Edits to a minibinder against a bacterial DUF5069 domain-containing protein

Target sequence: MDLTQSFPRSPKNKLSGLVMVPRMLDKARAYNANTLGEYIFPCPLDKIILEYMETDDEKIIRLVQKLGDKEIGLWIDKQCSNRSQIEKDRINNKILERKPDTQESLDYFTKIRDQIDPTHTDIVTWVDLLDLDENRIPPKTQQ

Starting binder sequence: MDKLKKELENLDNEYFEKYVKLIRAEYPLSREEVAESFYQILKANGYEELDNLSDEEAKELFEKVFKTFLLRAH

Computed backbone of the complex, before any changes:
């Protein structure tokens, strides 16, 4: 995975019922290949999912060296076997709904969003800003 | 070792320290982890050192790197 030339998958994509996981695996593969570019592994959002799965970045790096997503999904299913989808959805919503927490953070969020595409004043979460930045959200046709 | 990395680890600059403070208020990162993230962003953009930057150039650079960090921290 070469993240100097491509984008990781959307933070909204799920593996084994958990958001962020496909994206985190893309970054872990790029980390192993020394092609991470500006991306961060583990980033703060990755750490939330890693903590939930009771694992760490070093384990993920080793898993992606040997296994594809399907096999890693089976490992995650076992890791989380005592947890319901309702519990997984609490973590999913925590990530998907994450917004700037301070006025200063909100001001920078707004600057970044408007520099990328000022037609999308409806974007207010970090995960939607990532999708905008990574060309998954098309411009609005009318302003 | 890497000159840019050593510069960031030992940097006494008011704009850098401002952004370290802002990041640590919102994210569970040490100062060293913030410096490492800034180093990786700067390196990815072709910086090898900070020696020849004026105060205004450093201010603008650290603001730009901070904005990139916000995108990459998620």
């Amino acid at each position: 995975m070469d993240l100097t030339q491509s984008f990781p998958r959307s933070p909204k994509n799920k593996l084994s019922g958990l958001v962020m996981v496909p994206r985190m695996l893309d970054k872990a593969r790029a980390y192993n290949a020394n092609t991470l570019g500006e991306y961060i592994f583990p980033c703060p959002l990755d750490k939330i999912i890693l903590e939930y799965m009771e694992t760490d970045d070093e384990k993920i790096i080793r898993l992606v060296q040997k296994l594809g997503d399907k096999e890693i999904g089976l490992w995650i299913d076992k890791q989380c076997s005592n947890r319901s989808q309702i519990e997984k959805d609490r973590i999913n919503n925590k990530i998907l709904e994450r917004k700037p927490d301070t006025q200063e953070s909100l001001d920078y969020f707004t600057k970044i969003r408007d520099q990328i595409d000022p037609t999308h004043t409806d974007i207010v979460t970090w995960v939607d800003l990532l999708d905008l930045d990574e060309n998954r959200i098309p411009p609005k046709t009318q302003q | 070792m890497d000159k840019l990395k050593k510069e960031l680890e030992n940097l006494d600059n008011e704009y850098f320290e401002k952004y370290v403070k802002l990041i640590r208020a919102e994210y569970p990162l040490s100062r060293e982890e913030v410096a490492e993230s800034f180093y990786q962003i700067l390196k990815a953009n072709g910086y090898e050192e900070l020696d020849n930057l004026s105060d205004e150039e450093a201010k603008e650079l650290f603001e730009k790197v901070f904005k990139t960090f916000l995108l990459r921290a998620h």

Every structure and outcome here is a computed prediction, not a measurement.

1. F66N and R72M alter helix 4 of the starting design, the first template. F66 rests against target Y108, while R72 lies along target E38, Y39 and I40 and forms salt bridges with E38 and D133. Predicted binding worsens sharply. The variant has no reliable placement on the target. Losing aromatic packing and charge pairing together may explain this, but neither edit can be singled out.

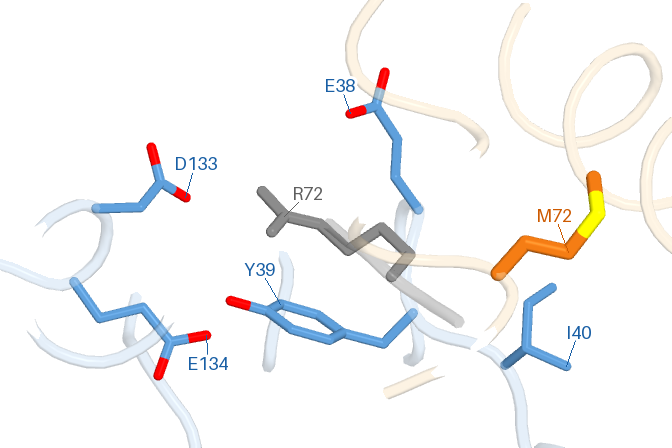
R72M near target E38, Y39, I40 and D133, with the old side chain gray, the new one orange and the target blue. Dashes in these pictures mark polar contacts in a single prediction; the text counts only contacts that most of the models share.

2. Consider E26K in helix 2 and K67I in helix 4. E26 hydrogen-bonds to target S105 and the D101 backbone, and K67 leans on target Y108 and I112. The pair hurts predicted binding. K26 forms a salt bridge with target D101, and I67 adds target K111 to the lysine's contacts. The glutamate's hydrogen bonds may be worth more than the new charge pairing.

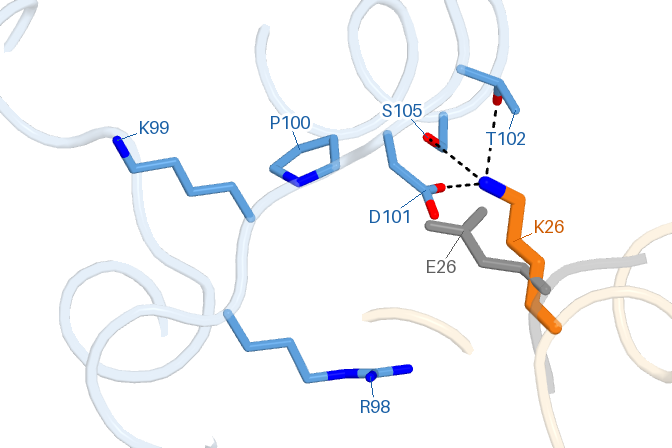
E26K beside target D101 and S105.

3. L22D changes a helix 2 leucine touching target E104, and H74Q changes the terminal histidine lying against target L45, W126 and L130. The modelled effect on binding is a reduction. Q74 hydrogen-bonds to target R98 and the L45 backbone but packs only against W126, while D22 puts a negative charge beside target E104. Repulsion and lost packing could both contribute.

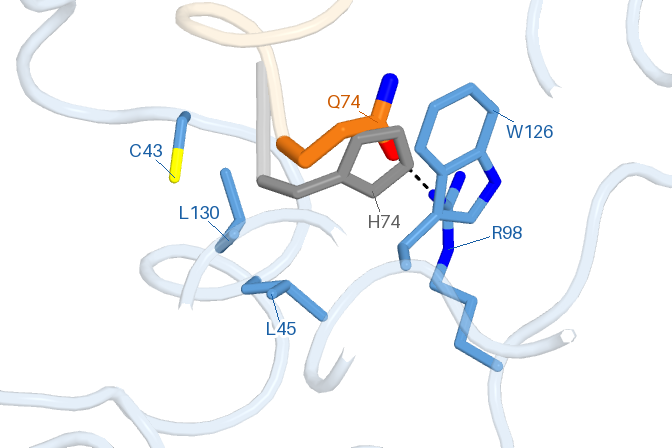
H74Q among target L45, R98, W126 and L130.

4. Y19F and L22I sit in helix 2, where Y19 hydrogen-bonds to target Y108 and L22 touches target E104. This variant is predicted to be a better binder than the template, and replaces it. F19 packs against target Y108, and I22 keeps the leucine's contact. Nonpolar contact may suit the target's ring better than a hydroxyl does, though the isoleucine could also help.

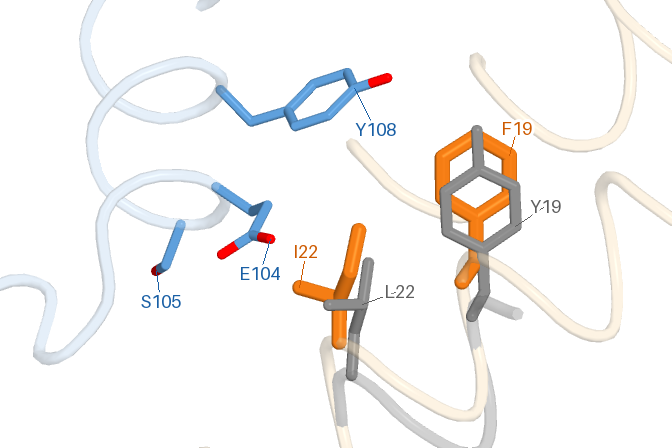
Y19F and L22I facing target E104, S105 and Y108.

5. T68D and L71K put charges into helix 4, where T68 touches target E38 and L71 meets target I112, L129 and D133. The pair is a large loss for predicted binding. D68 makes no lasting contact, and K71 turns to target Y39 and a salt bridge with E38. Vacating the leucine's largely hydrophobic site is a likely cost.

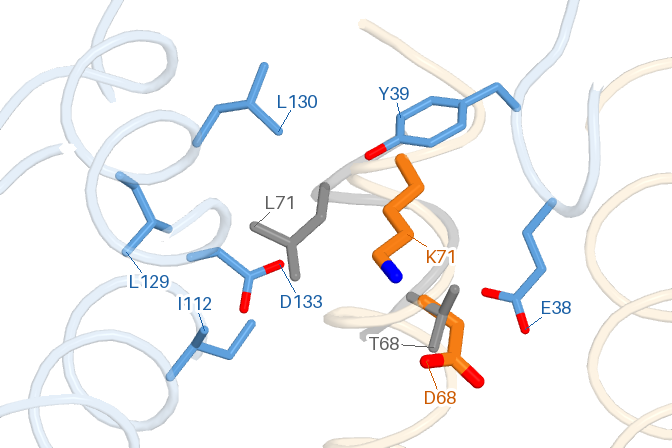
T68D and L71K with target E38, Y39, I112, L129 and D133.

6. A25K replaces a helix 2 alanine that grazes target T102, and Y27F removes the hydroxyl from a loop tyrosine resting on target P44. Computed affinity moves upward, and both edits join the template. K25 lies along target T102 and pairs with E104, while F27 stays on the proline. The added salt bridge is a plausible reason, although neither edit is tested alone.

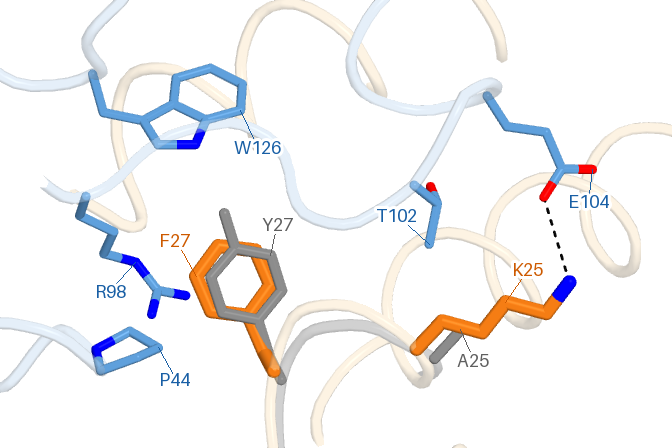
A25K and Y27F near target P44, T102 and E104.

7. E26M and E63T remove two binder glutamates. E26 hydrogen-bonds to target R98, D101 and S105, while E63, in helix 4, hydrogen-bonds to target Y108 and pairs with K111. Modelled binding worsens greatly. M26 merely rests on target S105, and T63 loses steady contact, suggesting that two polar anchors are gone with little in return.

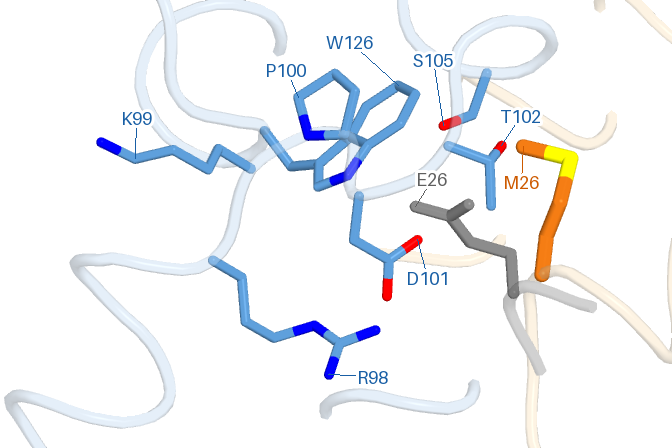
E26M beside target R98, D101 and S105.

8. Take K67R and L70F in helix 4. K67 touches target Y108 and I112 and hydrogen-bonds to Q115, while L70 sits against target I112 and W126. The edits badly hurt predicted binding. F70 now also reaches target Y108, which loses its contacts with binder F19, E63 and residue 67. The larger ring may crowd the arrangement around that tyrosine.

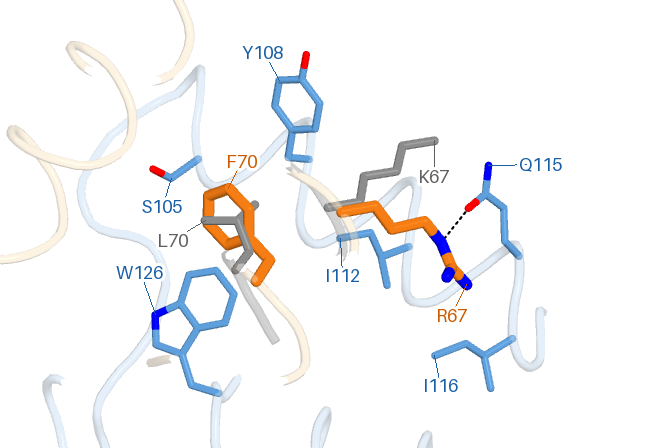
K67R and L70F against target Y108, I112, Q115 and W126.

9. K18L and E26K both lie in helix 2. K18 only brushes target Y108, whereas E26 holds target R98, D101 and S105. The computed effect on binding is a steep reduction. The binder shifts position, K26 pairs with target E104, and L18 has no stable partner. Losing the glutamate's hydrogen bonds probably helps dislodge the helix.

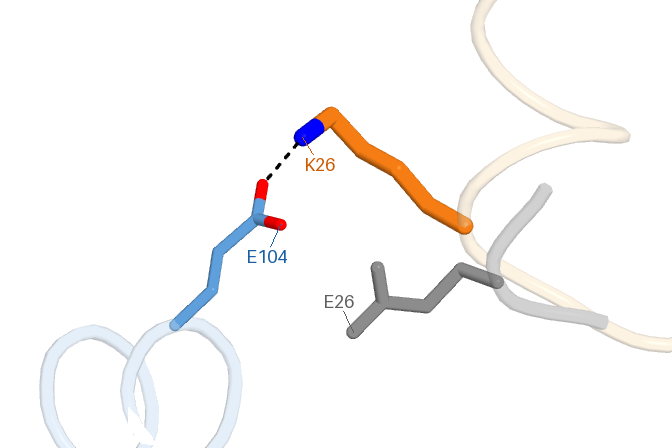
E26K near target E104, with the old binder laid onto the new pose.

10. E26D shortens the acid beside target D101 and S105, and E63A removes the one engaging target Y108 and K111. The variant is predicted to bind less well than the template. D26 preserves the hydrogen bonds and adds one to target T102, but A63 falls out of contact. That points to position 63 as the likelier cost, without showing that aspartate is harmless at 26.

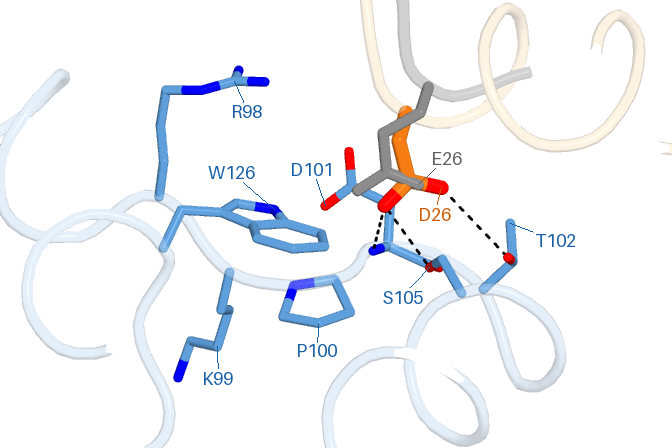
E26D beside target R98, D101, T102 and S105.

11. F27L and L29F exchange two binder loop residues that both rest on target P44. The swap is roughly neutral for predicted binding, and the template stays. Both new residues still cover the proline, and F29 also reaches target I40, though binder A73 and H74 each lose a contact. This patch seems to accept either hydrophobic arrangement.

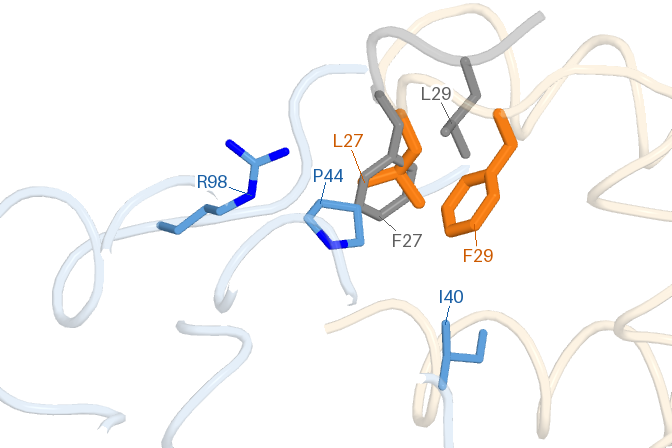
F27L and L29F around target I40 and P44.

12. E26R reverses the charge beside target D101 and S105, and R72I replaces the arginine bridging target E38 and D133. Computed affinity moves far downward. No dependable pose emerges, so there are no new contacts to interpret, but the result fits the earlier losses with a positive residue at binder position 26.

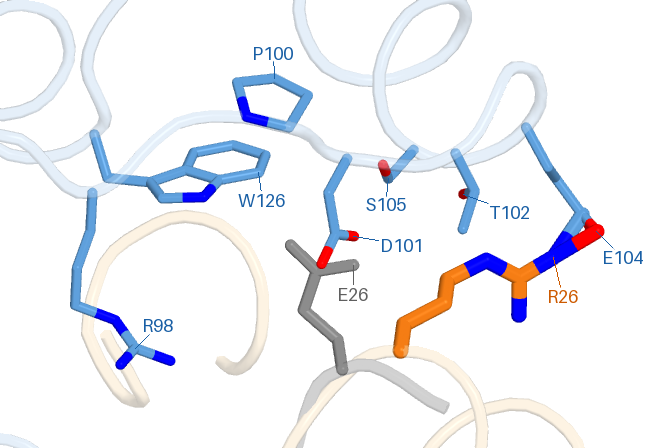
E26R near target D101, E104 and S105.

13. L11M changes a loop residue with no steady target contact, and K67M changes the lysine touching target Y108, I112 and Q115. Predicted binding improves, and both edits enter the template. M11 stays off the interface, while M67 packs against target Y108, K111 and I112. A flexible, uncharged chain plausibly suits this spot beside a target lysine. Isoleucine makes the same contacts in variant 2, where E26K may mask a benefit.

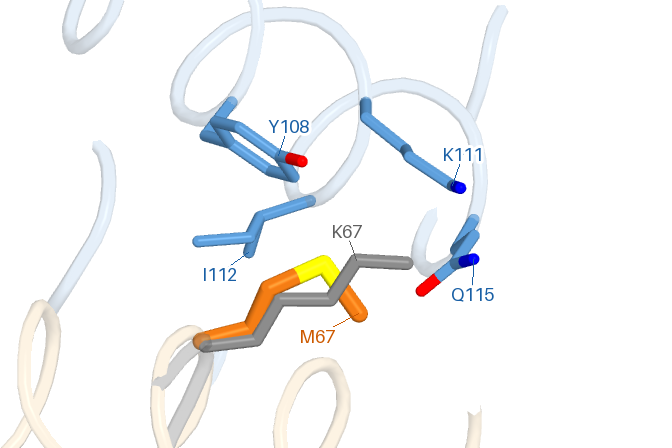
K67M against target Y108, K111, I112 and Q115.

14. Consider K5L in helix 1 and Y15A in helix 2, where neither original residue holds on to the target. They leave predicted binding about the same and are not carried forward. The new residues also make no steady contact, which probably explains the tolerance.

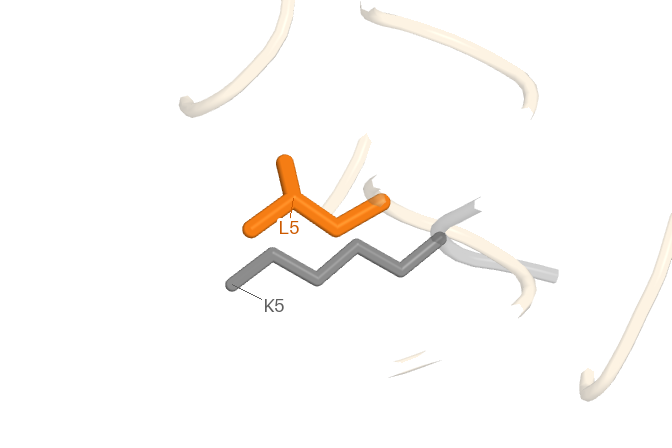
K5L, with no target residue close enough to draw.

15. L53F alters a loop residue off the interface, and A73V enlarges a helix 4 alanine touching target P44. The modelled effect on binding is a reduction. F53 remains out of contact and V73 still meets the proline, while binder I41 replaces A44 against target E38. The contacts offer no clear cause.

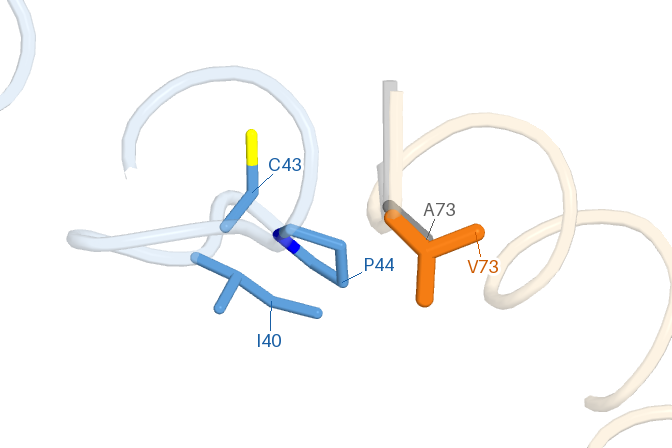
A73V beside target I40, C43 and P44.

16. K6R, at a helix 1 position without target contacts, now accompanies A73V at the alanine on target P44. This variant is also expected to bind more weakly than the template. R6 finds no partner, V73 stays on the proline, and the same exchange occurs at target E38. Two losses sharing A73V suggest that valine is too bulky here or suits the helix less well.

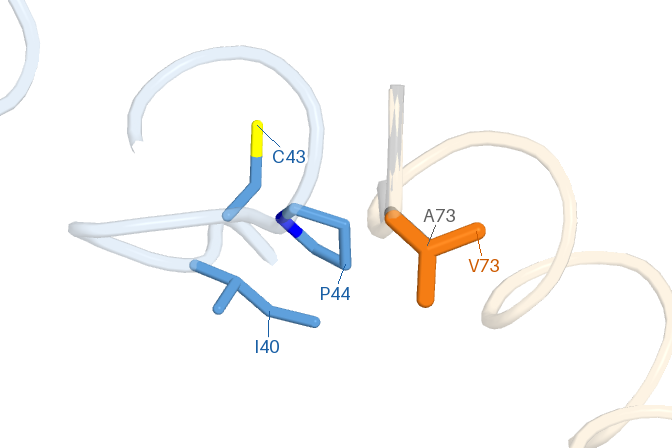
A73V in this variant, with target I40, C43 and P44.

17. E26I replaces the glutamate bonded to target D101 and S105, and H74E replaces the histidine on target L45 and W126. Together they are a heavy loss for computed binding. I26 only touches target S105, while E74 keeps the histidine's neighbours. Missing hydrogen bonds and a charge against hydrophobic residues are both plausible penalties.

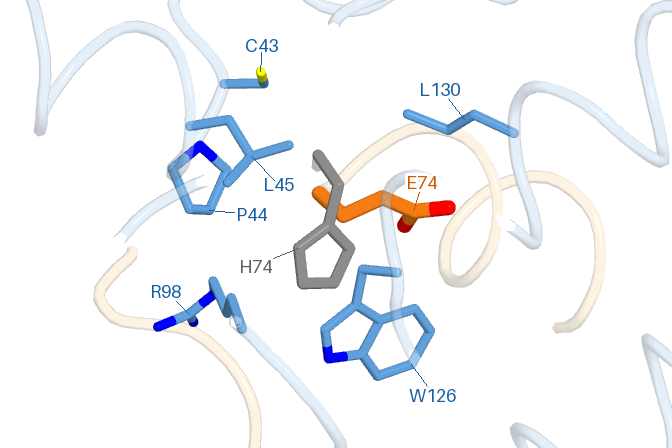
H74E among target L45, R98 and W126.

18. T68H changes the threonine on target E38, and R72M changes the arginine that spans target E38, Y39 and I40 and pairs with E38 and D133. Predicted affinity hardly moves, and the template is retained. H68 hydrogen-bonds to the target E38 backbone, and M72 still covers target Y39 and I40. Either the salt bridges are dispensable or the new contacts compensate for them.

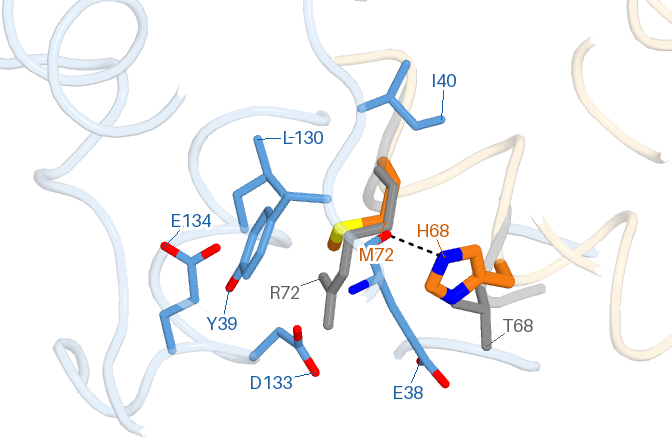
T68H and R72M along target E38, Y39, I40 and D133.

19. I22S shrinks the helix 2 residue on target E104, and A44T enlarges a helix 3 alanine against target G37 and E38. Predicted binding worsens severely. S22 scarcely reaches its partner, T44 keeps only target E38, and binder E26 loses its hydrogen bonds to target D101 and S105. Either size change could unseat that anchor.

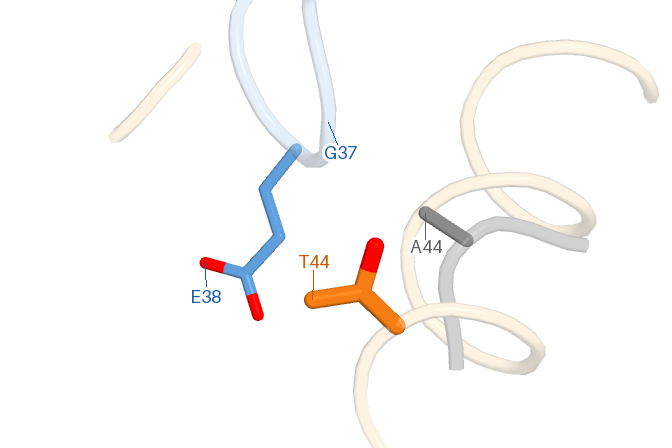
A44T next to target G37 and E38.

The best design is variant 13, which carries L11M, Y19F, L22I, A25K, Y27F and K67M. Its interface is modelled with confidence, and it is predicted to bind far better than the start.

Final sequence: MDKLKKELENMDNEYFEKFVKIIRKEFPLSREEVAESFYQILKANGYEELDNLSDEEAKELFEKVFMTFLLRAH

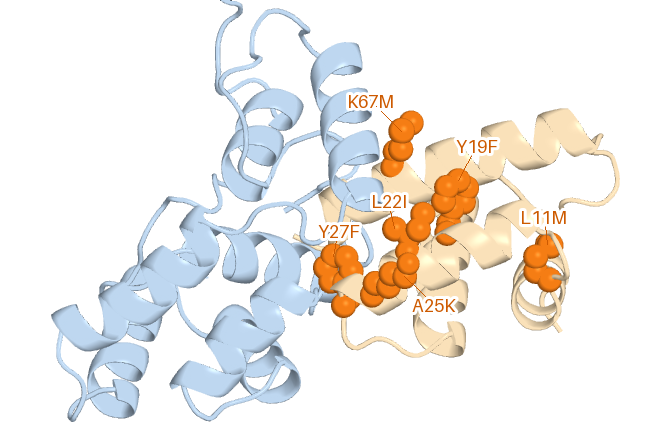
The final complex, with the target pale blue, the binder pale orange and side chains that differ from the start as orange spheres.

The predictions favor a binder that surrounds target Y108 with F19, F66 and M67, and covers the hydrophobic surface of target L45, I112, W126, L129 and L130 with L70, L71 and H74. Hydrophobic residues at binder positions 27 and 29 suit target P44, and F69 rests on target I40. Binder position 72 accepts arginine, or methionine when paired with H68.

The favored polar anchors are binder E26, hydrogen-bonded to target S105 and the D101 backbone despite the nearby like charge, and binder E63, engaging target Y108 and K111. Every variant replacing either fares worse, though always with a second edit. Binder I22 and K25 supply packing and an opposite charge for target E104.

The predictions also favor keeping alanine at binder positions 44 and 73. With the same caution about paired edits, they argue against small polar residues at 22 or 66, extra bulk at 70, lysine at 71, and acids at 68 or 74.